User: What surface does this antibody Fv cover on its target, a bacterial YqcC-like domain-containing protein?

Target: MSIEKQILYKLQLIEATMKTVGTWKDYPPKPEAFESSEPFCINTMSADEWLQWVLIPRMRALIEKKASLPTAFSIAPYFEEVYKEEIERLLPLLEHLRALDSLFTQDA

Starting Fv: VH: QVQLVQSGAEVKKPGASVKVSCKAFGYTFTDNLIHWVRQAPGQGLEWVGWIQAKSGATNYAQKFQGRVTMTRDTSISTAYMELSRLRSDDTAVYYCARETPDFFEPTGLDYWGQGTMVTVSS VL: DIQMTQSPSSVSASVGDRVTIACRASQSVYTFFNWYQQRPGKAPQLLIYAAKKLQSGVPSRFSGSGSGTDFTLTINSLQPEDFATYYCQQSVRFPYTFGGGTKLEIK

Modelled complex:
């Protein structure tokens, strides 16, 4: 299975898990939230909002357009910090985020 | 600086084929997609498909699947769209347009060719 | 396929007016949303991408807003050269789809 297919599959698992644990929302952030120049839009979005409304759609679009993947990618540490007070409930989601990061650790 | 220059107008009979070219200037041709979009007289815009300039991979709207072929020649920075089994409702201006996908923000079709009028009449 | 519903289909306005054009997507397109301007007899030109970012060379009187399903294009202080048809477009999934267009007529 190609790296692109593996990434798409992990994004699907992340979405399904977010729905199960209740972090997936039916409404977007306010338009102004997307204006952030900070990593993870940390000043304008929650981690859950950034994952759902920024990361997942951007990575899917990149792969569907056959564009080059980013060569450095690490998001799990951010979510480990954000989720530390709810680790048992959110561990399945964290495991998927770690697995997603590992697909990029080969400098490809 | 960036420019897409298309081949000239075509008049065809039903059942024929047409091949439109789109030559790129002022940028690295292989770093992007070339989309094809058509517009029937007095009508809106309709997406036909794209070709990935580097790999040659294509994606066609279902409506055109089996009748459209998109190709490119990277040595002359040129994309092509061929539409076969033409019918009168294929009469339209056909545009090529560039997209340069980016991970950090969504993109649009930032440069368009001048358009190629294809007229299909019996 | 994602349907893009654009309104109004046409509008008449005077130089100096403020004009707002709306576009609704049948499902979320996030910020994968663009506006194009097409002057009579010309190819479309990218006006706004990523819902609100102005393409290079576009005057600041143009602005876009929205995310998800509801988007607007606003033209402040309408100029004679703004006579054109405006199209919205989603770029979140294939097939890319366009709104039906809004023809802006200047009195």
């Amino acid at each position: 299975m190609s790296i692109e297919k593996q990434i798409l599959y992990k994004l699907q698992l992340i979405e399904a898990t977010m729905k199960t644990v209740g972090t997936w929302k039916d409404y977007p952030p306010k338009p102004e939230a997307f204006e952030s120049s900070e990593p993870f839009c940390i000043n304008t979005m929650s981690a859950d909002e950034w994952l759902q409304w920024v990361l997942i759609p951007r990575m899917r679009a990149l792969i569907e357009k056959k564009a080059s993947l980013p060569t450095a990618f690490s998001i799990a540490p951010y979510f480990e910090e954000v989720y530390k007070e709810e680790i048992e409930r959110l561990l399945p989601l964290l495991e998927h985020l770690r697995a997603l990061d590992s697909l990029f650790t080969q400098d490809a | 600086q960036v420019q897409l220059v298309q081949s000239g107008a075509e008049v065809k009979k039903p059942g024929a084929s047409v091949k439109v070219s789109c030559k790129a200037f002022g940028y690295t041709f292989t770093d992007n997609l070339i989309h094809w979009v058509r517009q029937a007289p007095g009508q809106g815009l309709e997406w036909v498909g794209w070709i990935q300039a580097k790999s040659g991979a294509t994606n066609y709207a279902q409506k055109f699947q089996g009748r459209v072929t998109m190709t490119r020649d990277t040595s002359i920075s040129t994309a092509y769209m061929e539409l076969s089994r033409l019918r009168s409702d294929d009469t339209a201006v056909y545009y090529c347009a560039r997209e340069t996908p980016d991970f950090f923000e969504p993109t649009g079709l930032d440069y368009w060719g001048q358009g190629t009028m294809v007229t299909v009449s019996s | 396929d994602i349907q893009m519903t654009q309104s109004p289909s046409s509008v008449s306005a005077s130089v100096g007016d403020r004009v707002t054009i709306a576009c609704r997507a049948s499902q979320s397109v996030y910020t994968f949303f663009n506006w194009y301007q097409q002057r009579p007899g010309k190819a479309p030109q990218l006006l706004i991408y990523a819902a609100k970012k102005l393409q290079s060379g576009v005057p600041s009187r143009f602005s876009g807003s929205g995310s998800g399903t509801d988007f607007t294009l606003t033209i402040n202080s309408l100029q004679p050269e703004d006579f054109a048809t405006y199209y919205c477009q989603q770029s979140v999934r294939f097939p890319y789809t366009f709104g039906g267009g809004t023809k802006l007529e200047i009195k």

Expert: It covers a mostly helical patch running from Gln52 to Lys65, the loop just beyond it, and a neighbouring stretch around Phe34. All structures and binding outcomes here are computed predictions, not laboratory measurements. Residues are numbered sequentially along each chain, without an antibody numbering scheme.

User: What does changing light-chain Phe94 to Asn do?

Expert: The mutant ranks higher and becomes the template, the design on which further changes are made. The starting Fv has no reliably predicted placement, whereas Asn94, in CDR-L3, now lies against target Glu64 and hydrogen-bonds to it through both backbone and side chain. An amide probably suits that carboxylate better than a phenyl ring does.

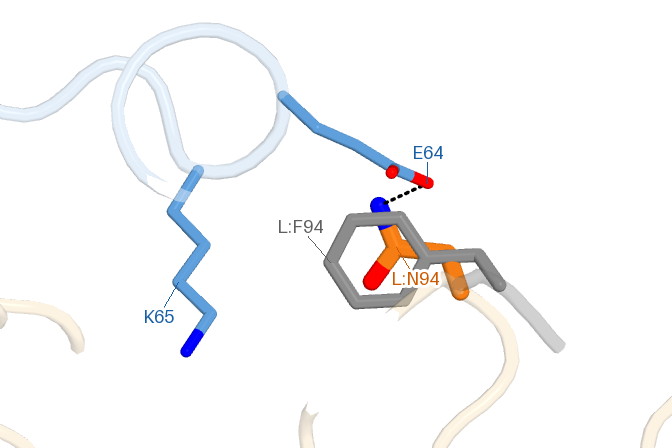
Light-chain Phe94 (gray) to Asn (orange), with target Glu64 and Lys65 in blue. Each close-up shows one of several predicted models, with close polar atoms joined by dashes; the text follows the consensus of the predictions, so the two can differ.

User: And light-chain Tyr96 to Phe?

Expert: Predicted binding is greatly reduced. In CDR-L3, Tyr96 rests against target Lys65 and hydrogen-bonds to it. With Phe, the Fv cannot be placed with confidence, which suggests that the hydroxyl is important.

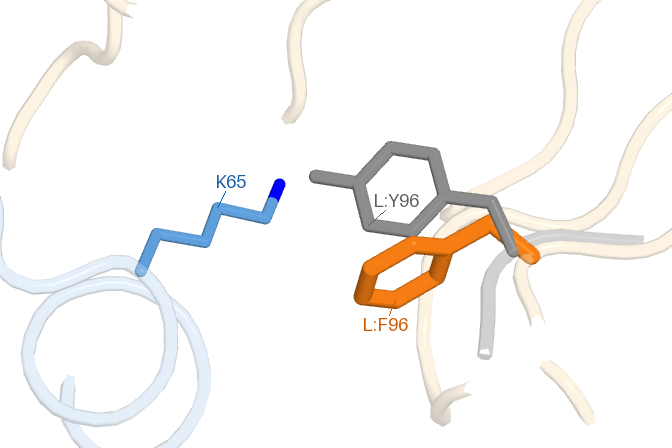
Light-chain Tyr96 to Phe, overlaid on the template's pose beside target Lys65.

User: What about heavy-chain Glu99 to Asp?

Expert: It ranks lower. Glu99, in CDR-H3, forms a salt bridge with target Lys65, while the mutant's placement is uncertain. Asp keeps the charge but is one carbon shorter, so it may not reach the lysine.

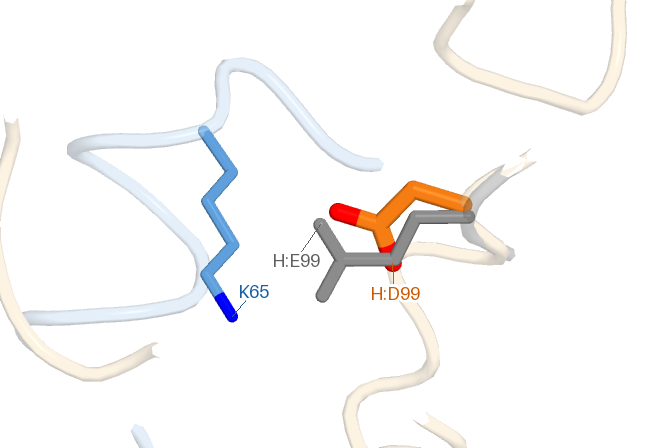
Heavy-chain Glu99 to Asp, overlaid on the template's pose beside target Lys65.

User: How does heavy-chain Pro106 to Leu fare?

Expert: It is expected to hurt badly. This CDR-H3 proline only grazes target Arg58, yet the mutant has no dependable binding position. So slight a contact does not explain the loss; perhaps the rigid proline shapes the loop.

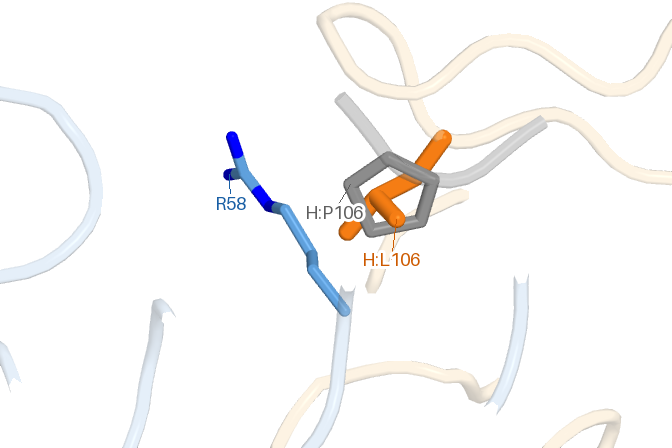
Heavy-chain Pro106 to Leu, with target Arg58.

User: Suppose we change heavy-chain Ala57 to Asp?

Expert: The predicted effect is positive, and Asp57 joins the template. In CDR-H2, Ala57 hardly reaches target Lys66, but Asp sits against it. Its extra length and opposite charge plausibly help, although no salt bridge is predicted.

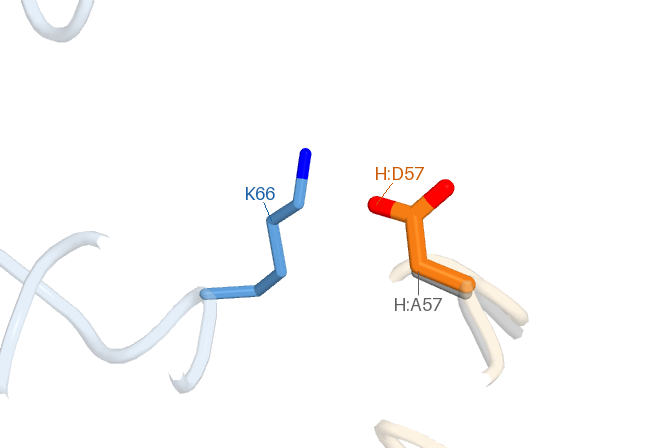
Heavy-chain Ala57 to Asp, with target Lys66.

User: What happens with light-chain Lys52 to Ser?

Expert: This is predicted to improve binding, so it is kept. The CDR-L2 lysine leans on target Glu35 without forming a salt bridge, and serine makes a hydrogen bond instead. A short polar side chain may fit the spacing better.

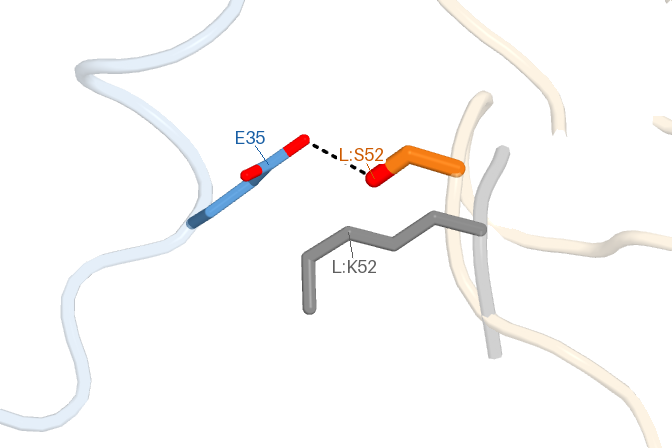
Light-chain Lys52 to Ser, with target Glu35.

User: And heavy-chain Phe104 to Asp?

Expert: It ranks higher and is carried forward. Either residue at this CDR-H3 position hydrogen-bonds to target Arg58 through its backbone, but with Asp, neighbouring heavy-chain Phe103 also packs against that arginine. The gain may come from this packing, or from having a negative charge near a positive one.

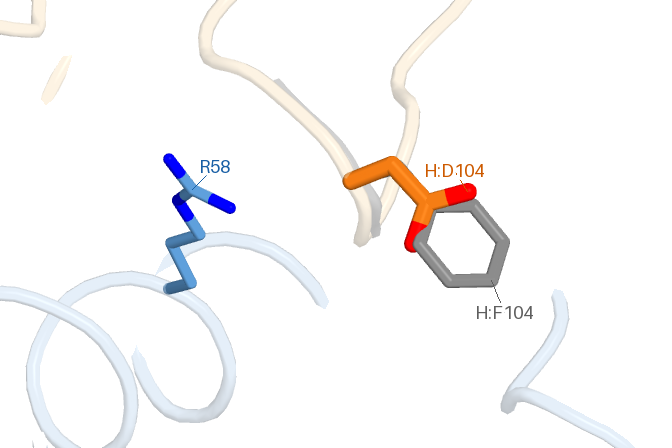
Heavy-chain Phe104 to Asp, with target Arg58.

User: What does heavy-chain Glu105 to Lys do?

Expert: Predicted binding is reduced, so Glu stays. Both residues merely brush target Arg58 from CDR-H3, so contacts do not account for the difference. Repulsion between the new lysine and the arginine is a possible cause.

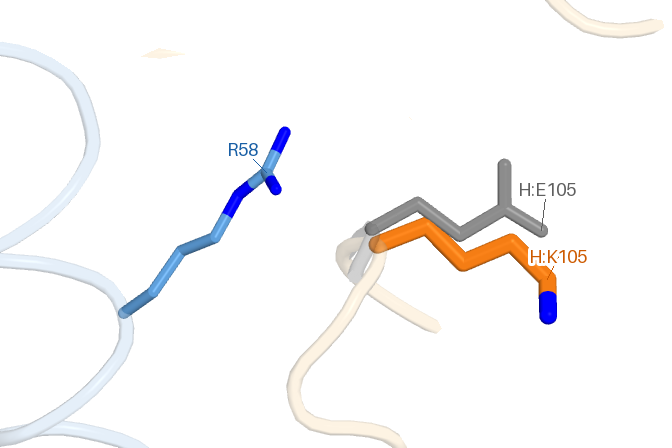
Heavy-chain Glu105 to Lys, with target Arg58.

User: How about light-chain Phe32 to Leu?

Expert: The change is expected to hurt. Phe32, in CDR-L1, lies across target Pro57, Arg58 and Ala61, which Leu scarcely reaches. Elsewhere, heavy-chain Phe103 leaves target Leu62, and light-chain Ser91 loses its hydrogen bond to target Lys65. New contacts with target Arg58 and Pro29 apparently cannot make up for the broad ring.

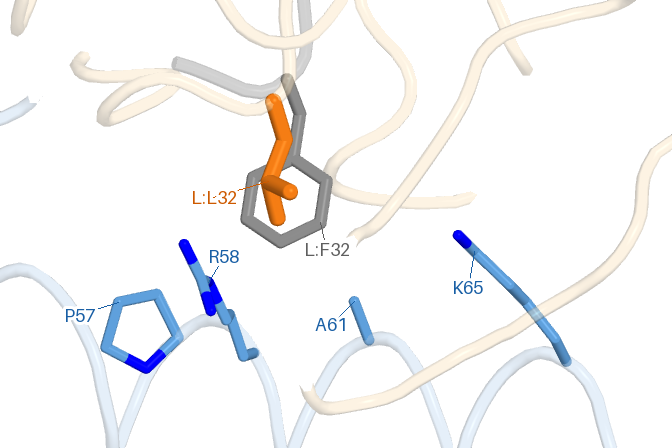
Light-chain Phe32 to Leu, with target Pro57, Arg58, Ala61 and Lys65.

User: And light-chain Ser91 to Trp?

Expert: This mutant ranks far lower. The backbone of Ser91, in CDR-L3, hydrogen-bonds to target Lys65, whereas Trp makes only a glancing contact. Heavy-chain Trp50 and Gln52 stop packing against target Lys66, and heavy-chain Pro101 comes off Lys65. The bulky ring probably unsettles the fit around both lysines, despite gains that include a salt bridge from heavy-chain Asp57 to Lys66.

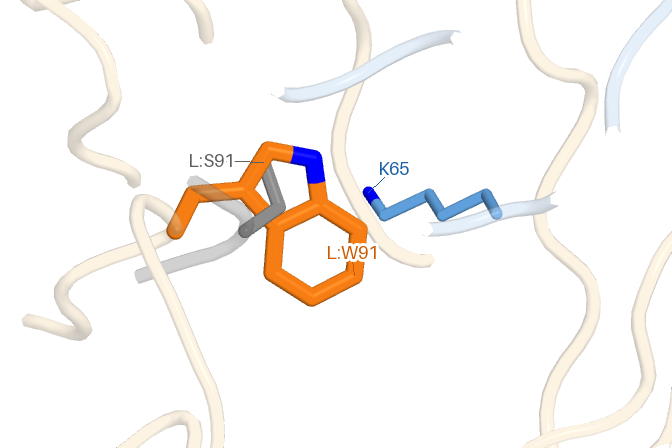
Light-chain Ser91 to Trp, with target Lys65.

User: What is the effect of heavy-chain Leu33 to Asp?

Expert: The predicted effect is strongly negative. Leu33, in CDR-H1, presses against target Lys65, and with Asp no convincing complex emerges. An acid might seem a natural partner for lysine, but this position probably needs to support its hydrocarbon stem.

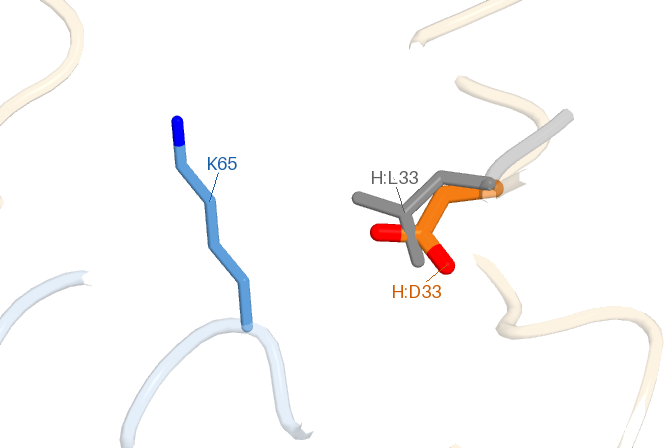
Heavy-chain Leu33 to Asp, with target Lys65.

User: What about heavy-chain Pro101 to Asp?

Expert: It is predicted to impair binding severely. Pro101, in CDR-H3, contacts target Lys65 and Ala67. Asp keeps Ala67 and hydrogen-bonds to the backbone of target Ser68, but gives up Lys65, and light-chain Ser91 loses its bond to that lysine too. Loosening the hold on Lys65 seems to outweigh the new bond.

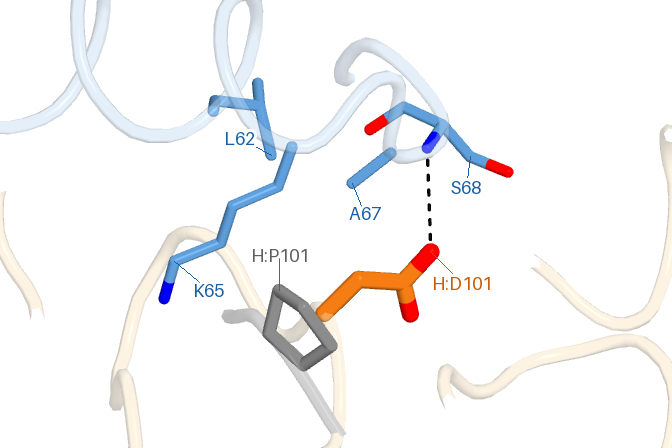
Heavy-chain Pro101 to Asp, with target Leu62, Lys65, Ala67 and Ser68.

User: How does light-chain Phe32 to Pro compare?

Expert: It ranks far lower than the template. Where Phe covers target Pro57, Arg58 and Ala61, proline makes no lasting contact, and heavy-chain Pro101 also loses target Lys65. A few contacts appear elsewhere, but Phe, Leu and Pro rank in order of how well they cover this patch, suggesting that coverage matters.

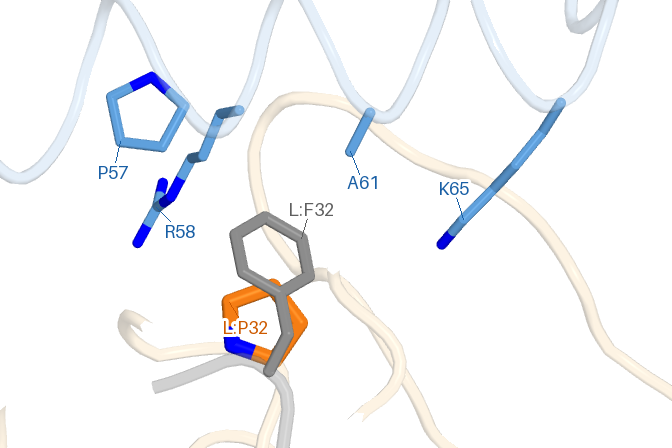
Light-chain Phe32 to Pro, with target Pro57, Arg58, Ala61 and Lys65.

User: And light-chain Ser28 to Asp?

Expert: Predicted binding is essentially unchanged, and the template keeps Ser. Both residues just skim target Trp53 from CDR-L1, and added packing between light-chain Ser52 and target Glu35 brings no evident benefit. Position 28 appears to be peripheral.

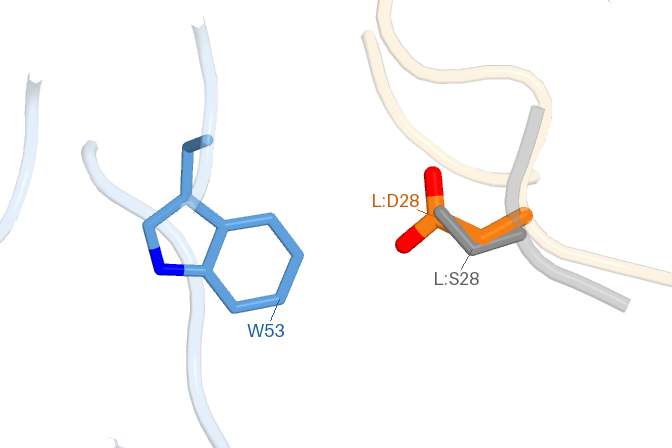
Light-chain Ser28 to Asp, with target Trp53.

User: What does light-chain Asn94 to Arg do?

Expert: It ranks lower. Arg retains the backbone hydrogen bond to target Glu64 but loses Asn's side-chain bond and packing, and light-chain Tyr96 switches its hydrogen bond from target Lys65 to Glu64. Since Asn outranks both Phe and Arg, a compact polar fit seems to count for more than bulk or opposite charge.

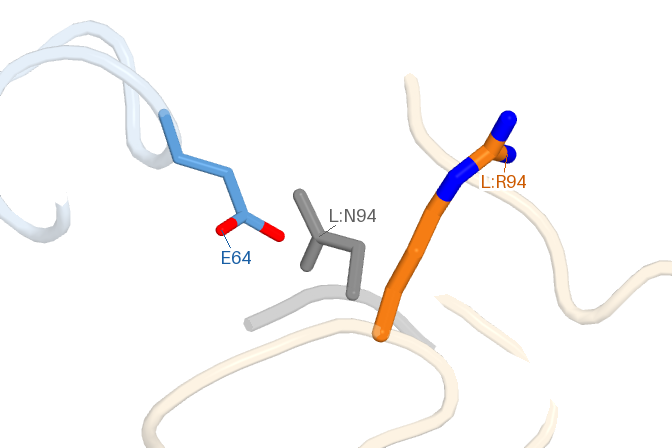
Light-chain Asn94 to Arg, with target Glu64.

User: Which design ranks highest overall?

Expert: It is the template carrying light-chain Phe94 to Asn and Lys52 to Ser, together with heavy-chain Ala57 to Asp and Phe104 to Asp. It ranks far higher than the starting Fv, and its interface is predicted with confidence.

Its sequence: VH: QVQLVQSGAEVKKPGASVKVSCKAFGYTFTDNLIHWVRQAPGQGLEWVGWIQAKSGDTNYAQKFQGRVTMTRDTSISTAYMELSRLRSDDTAVYYCARETPDFDEPTGLDYWGQGTMVTVSS VL: DIQMTQSPSSVSASVGDRVTIACRASQSVYTFFNWYQQRPGKAPQLLIYAASKLQSGVPSRFSGSGSGTDFTLTINSLQPEDFATYYCQQSVRNPYTFGGGTKLEIK

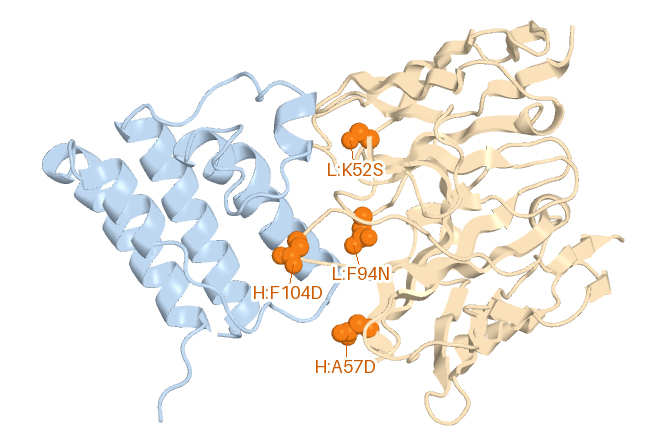
The whole final complex, with the target pale blue, the Fv pale orange and side chains that differ from the start as orange spheres.

User: So what does this target want from a binder?

Expert: Above all, the predictions favor enclosing target Lys65. Heavy-chain Glu99 supplies an acid long enough for a salt bridge, while heavy-chain Leu33, Trp50 and Pro101 provide nonpolar walls. Light-chain Tyr96 adds its hydroxyl, and the small light-chain Ser91 a backbone hydrogen bond. On either side, target Glu64 suits a compact amide at light-chain 94, and target Lys66 is met by heavy-chain Trp50, Gln52 and an acid at 57.

They also favor aromatic cover. Light-chain Phe32 spans target Pro57, Arg58 and Ala61. Heavy-chain Phe103 contacts target Leu55, Arg58, Met59, Leu62, Pro70 and Phe73, and light-chain Tyr30 meets target Trp53 and Pro57, though no mutant tests these two rings. Acids are preferred at heavy-chain 104 and 105, near target Arg58, with proline at 106. Serine outranks lysine at light-chain 52, although its hydrogen bond to target Glu35 does not persist in the final complex.

The changes to avoid, by these predictions, are those that crowd target Lys65, shorten or strip its polar partners, or swap its nonpolar neighbours for acids. Removing the ring at light-chain 32, or placing a positive charge at heavy-chain 105 or light-chain 94, is also expected to hurt.